Substitutions in a minibinder against a Cupriavidus phosphohydrolase

The target was a phosphohydrolase from Cupriavidus, or possibly one domain of it: MAVELQVTLTVPQAMAVLWHDAVYVPGLDKGVNDKASALLMRDQMLRDGWLDFEAGCQIADSAASIILDTVEHVPSTEVAKIVLDLDLHRLAVEASIFEKHATEIYTEYATLLMRTPDPALAWRSGRAAVYESFLARDRIYHSDSCAIWEGPARRNLECGLRTLRDGGADV

The starting minibinder was: MRILFLRYFTKSLFKYLKDNPDPDMNPIFKNALKFKEESKEEFKKNKKILEKLKDEKEKEKVEKKLEKMFIKFFEKLLKESKQ

A model of the two together, with the target as the first chain:
């Protein structure tokens, strides 16, 4: 992703990209995975000796702040913008790939969905809410480098939302 | 496996930054992801071995072998990234 855009990342940004999804357990409360991921990164940095230096502490703090911003994909700092945008590249991919990614997410959540009274409705309503939340934003992407993804992402989200509301997903 | 990769990458980067402050992270990041993909099966194999071992001495031997392999590879990767 970053290489394809020829975007240069700082050390904190690169650390955030790598660590932000280090903990991934479907079904946890919002932000729990992201907080756990940031804590794991900081623990590793402590063990390595990064935190013995002020520059290392600044890197750890900046990377952790960026990881936490991935919860809502709303940047709290300028340096977070490109990292959040890169995390959302999956929205702007070719339509067939976008739908394949949706199927993979369904598979990850299948066990949890089957515990609900109506798994198909739970999937459609939950997924539609996610697409609606992105479409409601003035901008999905916050950096100039990723602005070209806005059109394709919105087309994928709109098409996906229509499919979910029609209730016709065969996958 | 993702966690193990991240831990060794983080440790190796720290050592690298001591001699190379403010590096171009793009080639380092690109090569780190390539290594992650290429080493994926080797890490799965060693994780299964570690989970089955009960002897702390044997676990330590496997973990140190993995650490040396990572350090050696990341040293090579970082050397190549300086182009």
């Amino acid at each position: 992703m970053a290489v394809e855009l020829q975007v240069t990342l700082t050390v904190p940004q690169a650390m955030a990209v790598l660590w932000h999804d280090a903990v991934y357990v479907p079904g946890l409360d919002k932000g729990v995975n992201d907080k756990a991921s940031a804590l794991l990164m900081r623990d590793q940095m402590l063990r390595d000796g990064w935190l013995d230096f002020e520059a290392g502490c600044q890197i750890a703090d900046s990377a952790a702040s960026i990881i936490l911003d991935t919860v809502e994909h709303v940047p709290s700092t300028e340096v977070a913008k490109i990292v959040l945008d890169l995390d959302l590249h999956r929205l702007a991919v070719e339509a067939s790939i976008f739908e394949k990614h949706a199927t993979e997410i369904y598979t990850e959540y299948a066990t949890l969905l089957m515990r609900t009274p109506d798994p198909a409705l739970a999937w459609r309503s939950g997924r539609a809410a996610v697409y609606e939340s992105f479409l409601a934003r003035d901008r999905i992407y916050h950096s100039d480098s990723c602005a070209i993804w806005e059109g394709p992402a919105r087309r994928n989200l709109e098409c996906g939302l229509r499919t979910l509301r029609d209730g016709g997903a065969d996958v | 496996m993702r966690i193990l990769f991240l831990r060794y990458f983080t440790k190796s980067l720290f050592k690298y930054l001591k001699d190379n402050p403010d590096p171009d992270m793009n080639p380092i990041f690109k090569n780190a992801l390539k290594f992650k993909e290429e080493s994926k099966e080797e890490f799965k194999k060693n994780k299964k071995i570690l989970e089955k071992l009960k002897d702390e001495k044997e676990k330590e031997k496997v973990e140190k072998k993995l650490e040396k392999m990572f350090i050696k590879f990341f040293e090579k990767l970082l050397k190549e990234s300086k182009q």

All structures and effects described here came from computation, and none was measured by experiment.

F14->H/F29->L/E67->D yielded a binder predicted to grip the target more firmly than its parent, the best design so far and here the starting sequence. In the binder's first helix, F14 had rested against target D48, G49, W50 and F53. Histidine gave up F53 but stayed against G49 and W50 and hydrogen bonded to the backbone of D48, using a polar ring that phenylalanine lacks. In the second helix, L29 kept the hydrophobic contacts with target V17 and L18 and added A14. Position 67, in the third helix, had no lasting contact either way. Both interface changes could have helped, but neither was tested alone. This variant became the parent.

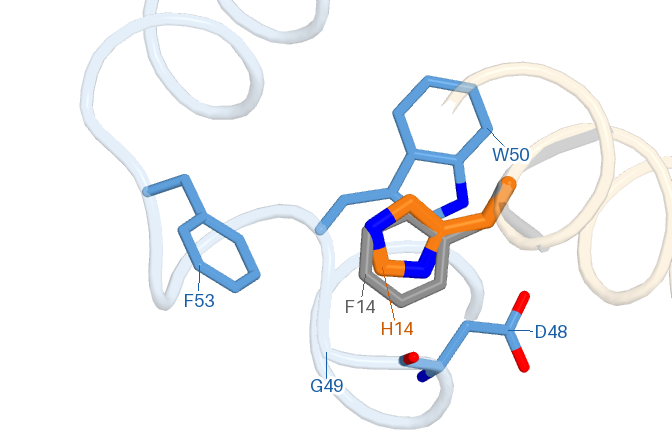
F14->H beside target D48, G49, W50 and F53, with the old side chain gray, the new one orange and target residues blue. Each close-up shows one of several predicted models, with close polar atoms joined by dashes; the discussion ignores those that don't recur across predictions.

The M25->W/N26->M variant was expected to bind far more weakly than the parent and was dropped. In the binder's second helix, M25 had lain against target V11 and A14, while N26 hydrogen bonded to the backbone of V7 and L9. The variant could not be placed reliably on the target, so its contacts were unknown. Tryptophan may have been too bulky, and methionine could not replace the hydrogen bonds of an amide side chain.

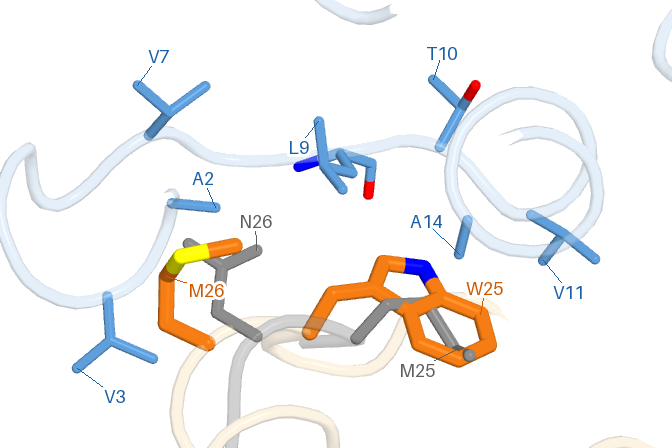
M25->W/N26->M with target V7, L9, V11 and A14 among the surrounding residues.

Grafting T10->V/L13->Y/P23->L onto the parent greatly loosened its predicted grip. Binder T10 had sat among target M15, Q44 and W50, hydrogen bonding to W19 and, through its backbone, to W50. Binder L13 had also leaned on W50, while P23 in the loop only grazed target V11. No trustworthy complex emerged. Valine has threonine's shape without its hydroxyl, so losing the bond to W19 was a plausible cause, as was crowding by the larger tyrosine. The parent was kept.

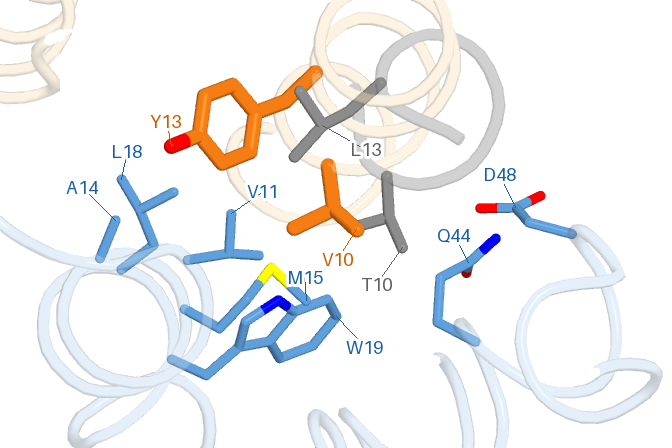
T10->V/L13->Y near target M15, L18, W19 and Q44.

Within the binder, the R7->M/F9->V/N26->F change left predicted affinity about the same. M7 lay against target Q44 as arginine had, while the smaller V9 kept only a faint contact with target L18. F26 traded the hydrogen bonds to target V7 and L9 for nonpolar contact with the same residues. The binder's loop also engaged more, with P23 meeting target V11 and D24 touching T8 and bonding to the L9 backbone, although binder I3 lost target L40. Gains may have offset losses, and the N26 hydrogen bonds were evidently dispensable in this combination. The variant was not carried forward.

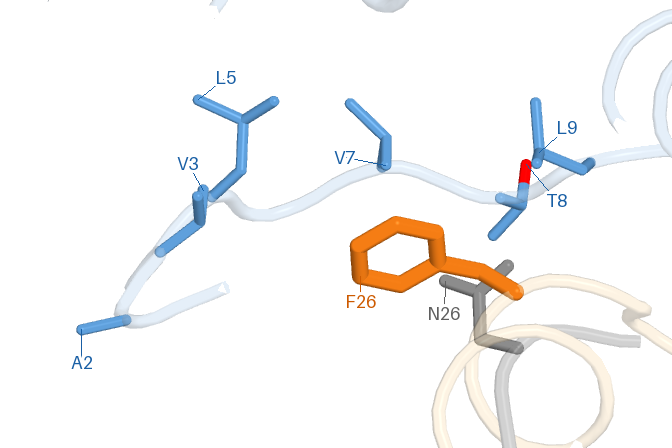
N26->F beside target V7, T8 and L9.

L6->E/L29->I yielded a binder predicted to hold the target far less firmly than the parent, and it was discarded. Binder L6 had nestled against target L18, W19 and A22, and binder L29 against A14, V17 and L18. The variant had no dependable binding position. Burying a carboxylate in such a hydrophobic patch is costly, which made glutamate the likelier culprit, though the different branching of isoleucine might also have fitted poorly.

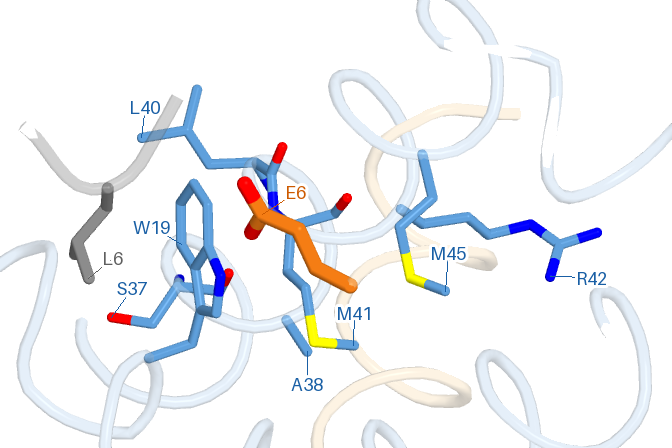
L6->E overlaid on the parent's pose, with target W19, L40 and M41 among the residues drawn.

The L17->M variant was expected to bind on par with the parent. Methionine, in the binder's first helix, touched target V11 and W50 just as leucine had, suggesting that either medium-sized hydrophobic side chain suited the site. Elsewhere, binder P23 gained contact with target V11 and binder R2 lost a hydrogen bond to the backbone of target A22. Leucine was retained.

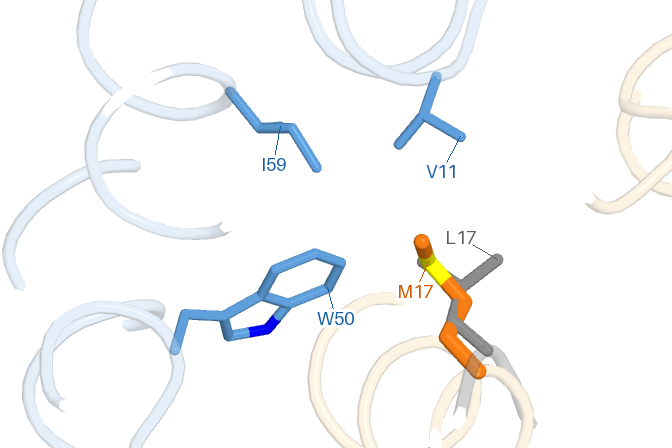
L17->M with target V11, W50 and I59.

Grafting M25->V onto the parent loosened its modelled grip. Valine still touched target V11 and A14 and added L9, and binder K30 picked up target V3, so the contacts alone did not explain the decline. A short, beta-branched side chain may have filled the space less snugly than methionine, and valine is also less favorable in a helix. M25 stayed.

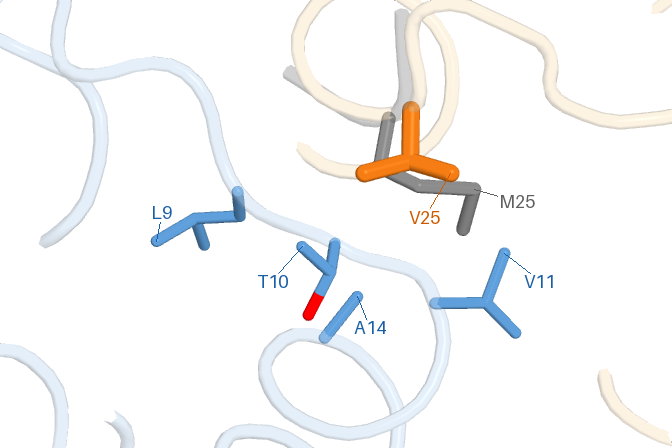
M25->V against target L9, T10, V11 and A14.

Within the binder's second helix, the K36->R change increased predicted affinity. Neither residue made a persistent contact with the target, and both are positively charged. The variant even lost the hydrogen bond from binder R2 to the target A22 backbone and the contact between binder L29 and target A14. The contacts therefore offered no explanation for the gain. This variant became the new parent.

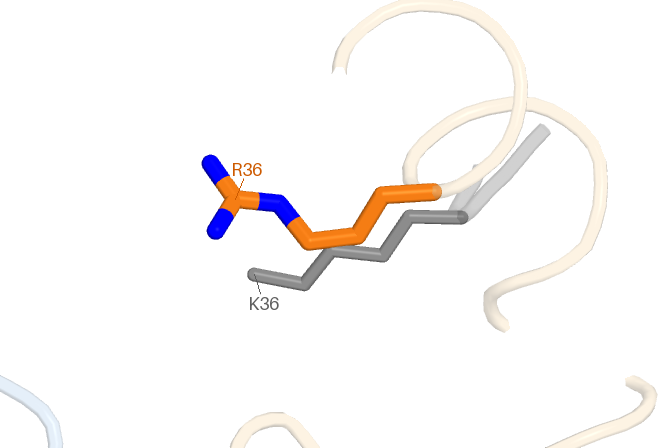
K36->R, with no target residue close enough to draw.

L33->A yielded a binder predicted to grip less firmly than the parent. Binder L33, in the second helix, had only brushed target V3 and L18, and alanine no longer reached the target. Nearby, binder L29 regained target A14 but lost V17, and binder M25 lost target T10. Despite its light contact, leucine may have helped seat this helix on the target. The substitution was dropped.

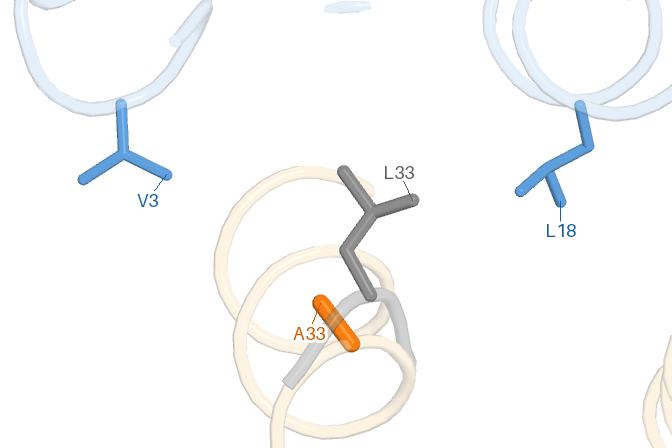
L33->A near target V3 and L18.

The L33->M variant was expected to bind about as well as the parent. Methionine lightly touched target V17 and L18, where leucine had touched V3 and L18. Taken with the alanine result, this suggested that the position needed some hydrophobic bulk but was flexible about its shape. The parent kept leucine.

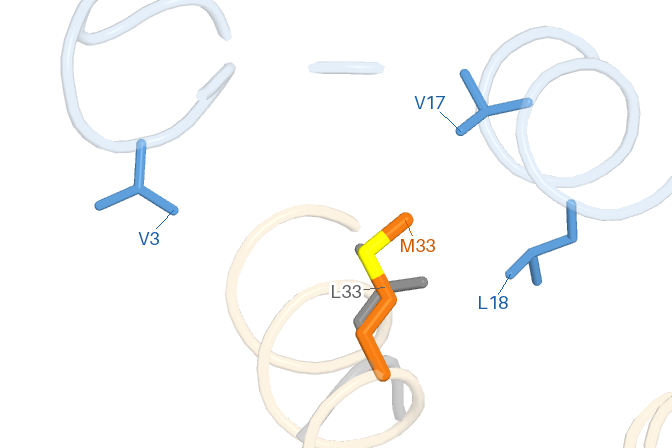
L33->M near target V3, V17 and L18.

Grafting K44->E onto the parent left its predicted grip essentially unchanged. This position in the binder's second helix had no stable target contact with either residue, which was probably why even a charge reversal made little difference. It was not adopted.

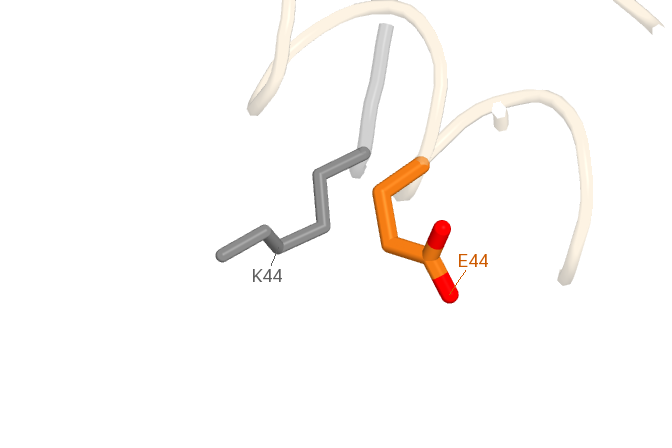
K44->E, with no target residue within drawing range.

Within the binder, the F9->L/D24->K change sharply decreased predicted affinity and was set aside. Binder F9 had rested on target L18, and D24 in the loop had just grazed target T8. The variant's placement was too uncertain to read contacts from. Since the smaller valine had been tolerated at position 9 in another combination, the charge reversal at 24 deserved suspicion, perhaps through an effect on the loop's shape. Neither substitution was isolated, however.

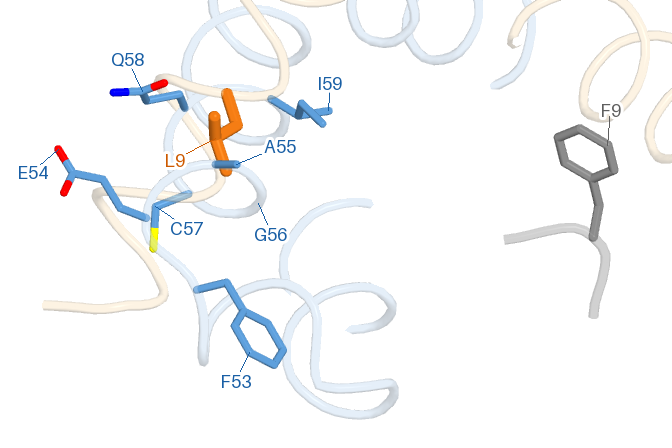
F9->L superimposed on the parent's pose, with target residues F53 through I59 drawn.

L17->Q/D24->S/K30->A yielded a binder with a far weaker predicted grip than the parent, and no credible bound arrangement. Binder L17 had contacted target V11 and W50, D24 had skimmed T8, and K30 had lain against V3. Glutamine is close in size to the tolerated methionine but polar, so it may have been a poor partner for that hydrophobic surface. The other substitutions could also have contributed, and none was kept.

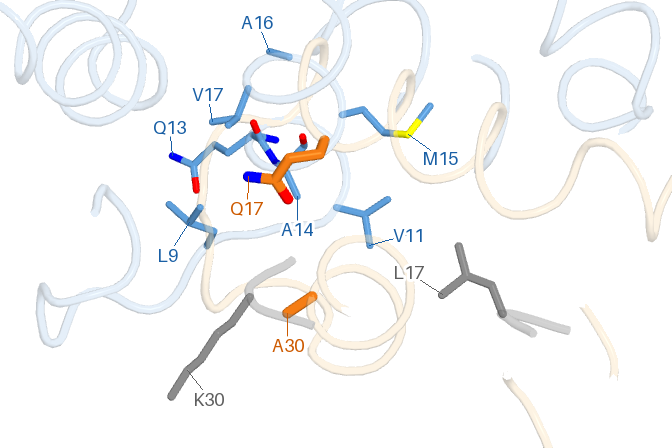
L17->Q/K30->A laid over the parent's pose, with target L9, V11, A14 and M15 among the residues drawn.

The L6->P/L13->H variant was expected to bind much more weakly than the parent. It replaced the binder leucine facing target L18, W19 and A22 and the one facing W50, and no reliable complex was obtained. Proline lacks the backbone NH that a helix relies on and may have distorted the first helix, while histidine put a polar ring at a hydrophobic contact. Both leucines stayed.

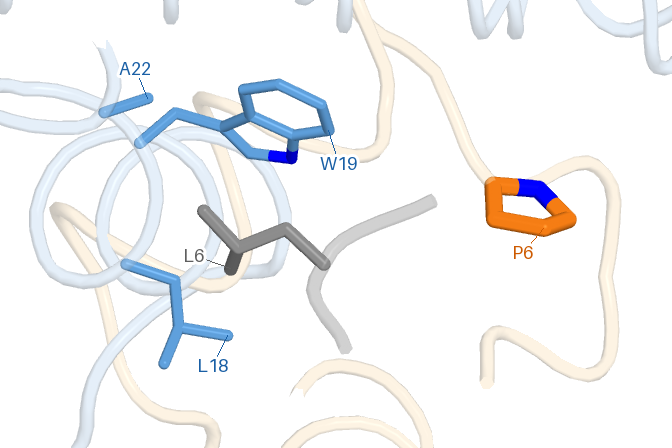
L6->P on the parent's pose, beside target L18, W19 and A22.

Grafting I3->L/L6->Y/D24->Q onto the parent severely loosened its modelled grip, so the parent stood. Binder I3 had contacted target A22 and L40, next to the L6 site, and D24 had lightly touched T8. Again the binding position was unresolved. Tyrosine may have been too large for the space against target L18, W19 and A22. Every variant altering binder L6 or D24 had fared very badly, but each had carried other substitutions, so the blame remained uncertain.

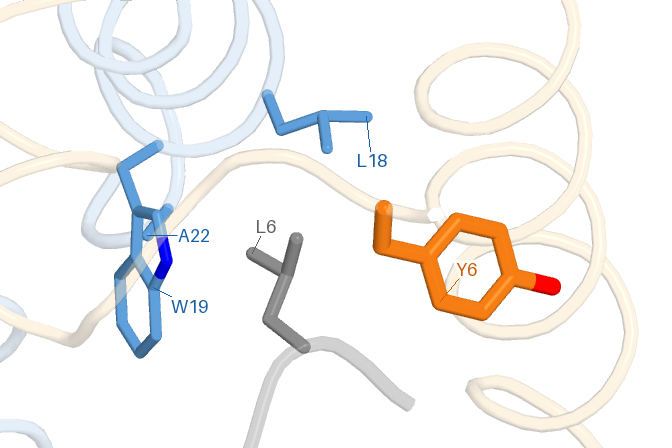
L6->Y placed on the parent's pose, facing target L18, W19 and A22.

Within the binder, the S81->A change did not appreciably alter predicted affinity. The position lay near the end of the third helix, and neither small side chain engaged the target, consistent with a neutral result. Serine was retained.

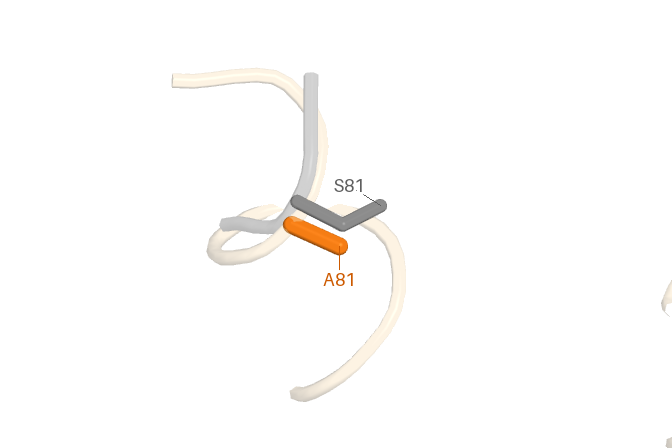
S81->A, with no target residue near enough to show.

K72->D/L77->I yielded a binder predicted to grip the target more firmly than the parent. Both positions were in the binder's third helix, without lasting target contact before or after. An effect on overall charge or on how the helices fitted together was conceivable, but the contacts did not account for the gain. The pair was carried forward.

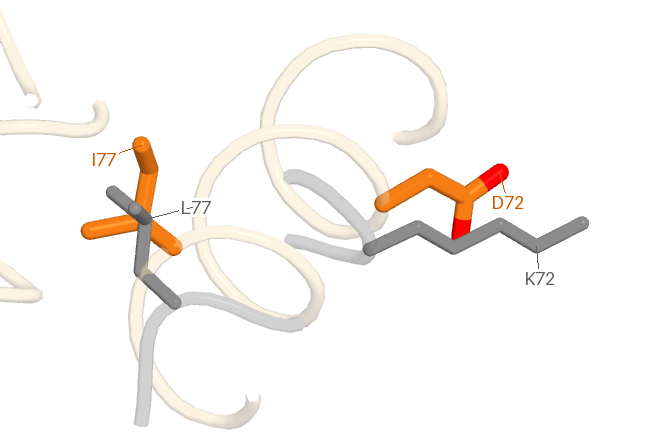
K72->D/L77->I, with no target residue close enough to appear.

The R2->M/K47->E variant was expected to bind more strongly than the parent. Binder R2, at the start of the first helix, had lain against target D21, forming a salt bridge with it and a hydrogen bond to its backbone. Methionine kept none of this, and binder position 47 stayed out of contact. The salt bridge was thus dispensable here, perhaps because exposed ion pairs often contribute little in water. Both substitutions reduced the binder's positive charge, but the source of the gain was unclear. Both were kept.

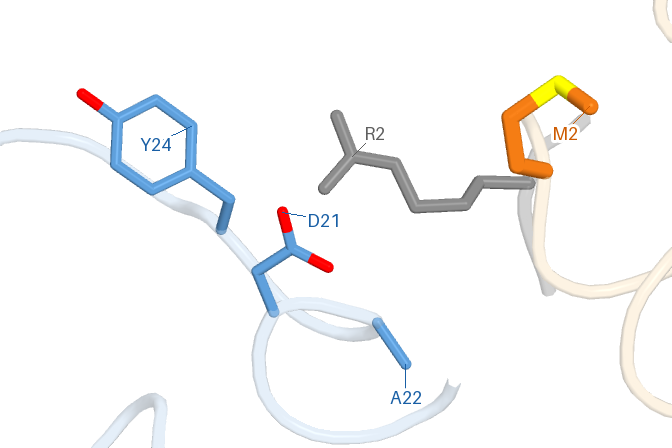
R2->M near target D21, A22 and Y24.

That last variant was the best overall, with a confidently modelled interface and far stronger predicted binding than the start. It carried R2->M/F14->H/F29->L/K36->R/K47->E/E67->D/K72->D/L77->I, giving this sequence: MMILFLRYFTKSLHKYLKDNPDPDMNPILKNALKFREESKEEFKKNEKILEKLKDEKEKEKVEKKLDKMFIDFFEKILKESKQ

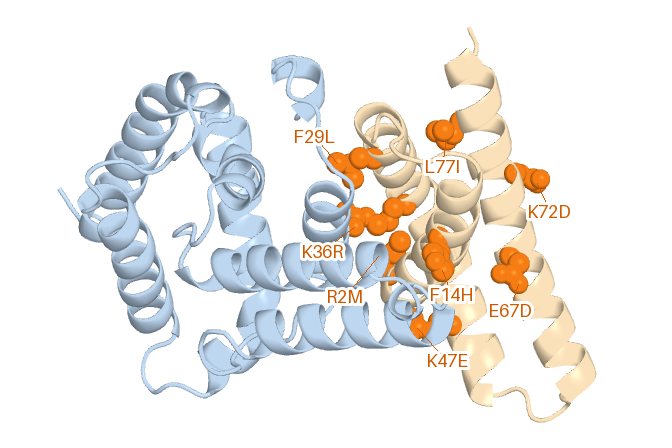
The whole final complex, with the target pale blue, the binder pale orange and side chains that differ from the start as orange spheres.

For this target, the predictions favored a mostly hydrophobic face on the binder's first two helices, with a few well-placed hydrogen bonds. On the first helix, that meant leucine at 6 against target L18, W19 and A22, threonine at 10 bonding to W19 and W50, leucine at 13 against W50, and leucine or methionine at 17 between V11 and W50. Histidine at 14, adopted alongside other substitutions, bonded to the backbone of target D48. Binder I3, R7, F9 and K11 completed this face against target L40, Q44, L18 and D48, respectively.

On the second helix, the predictions favored methionine at 25 against target T10, V11 and A14, leucine at 29 against A14, V17 and L18, and leucine or methionine at 33 near L18. Binder N26 bonded to the backbone of target V7 and L9, although positions 7, 9 and 26 tolerated a joint change to nonpolar residues. The salt bridge to target D21 was not required, and several gains came from positions outside the interface for reasons that remained unexplained.

The clearest things to avoid, by these predictions, were valine at binder position 25 and alanine at 33. With less certainty, because the substitutions came in groups, the results also argued against charge, proline or a large ring at 6, polar side chains at 13 or 17, tryptophan at 25, removing the T10 hydroxyl and replacing D24 in the loop.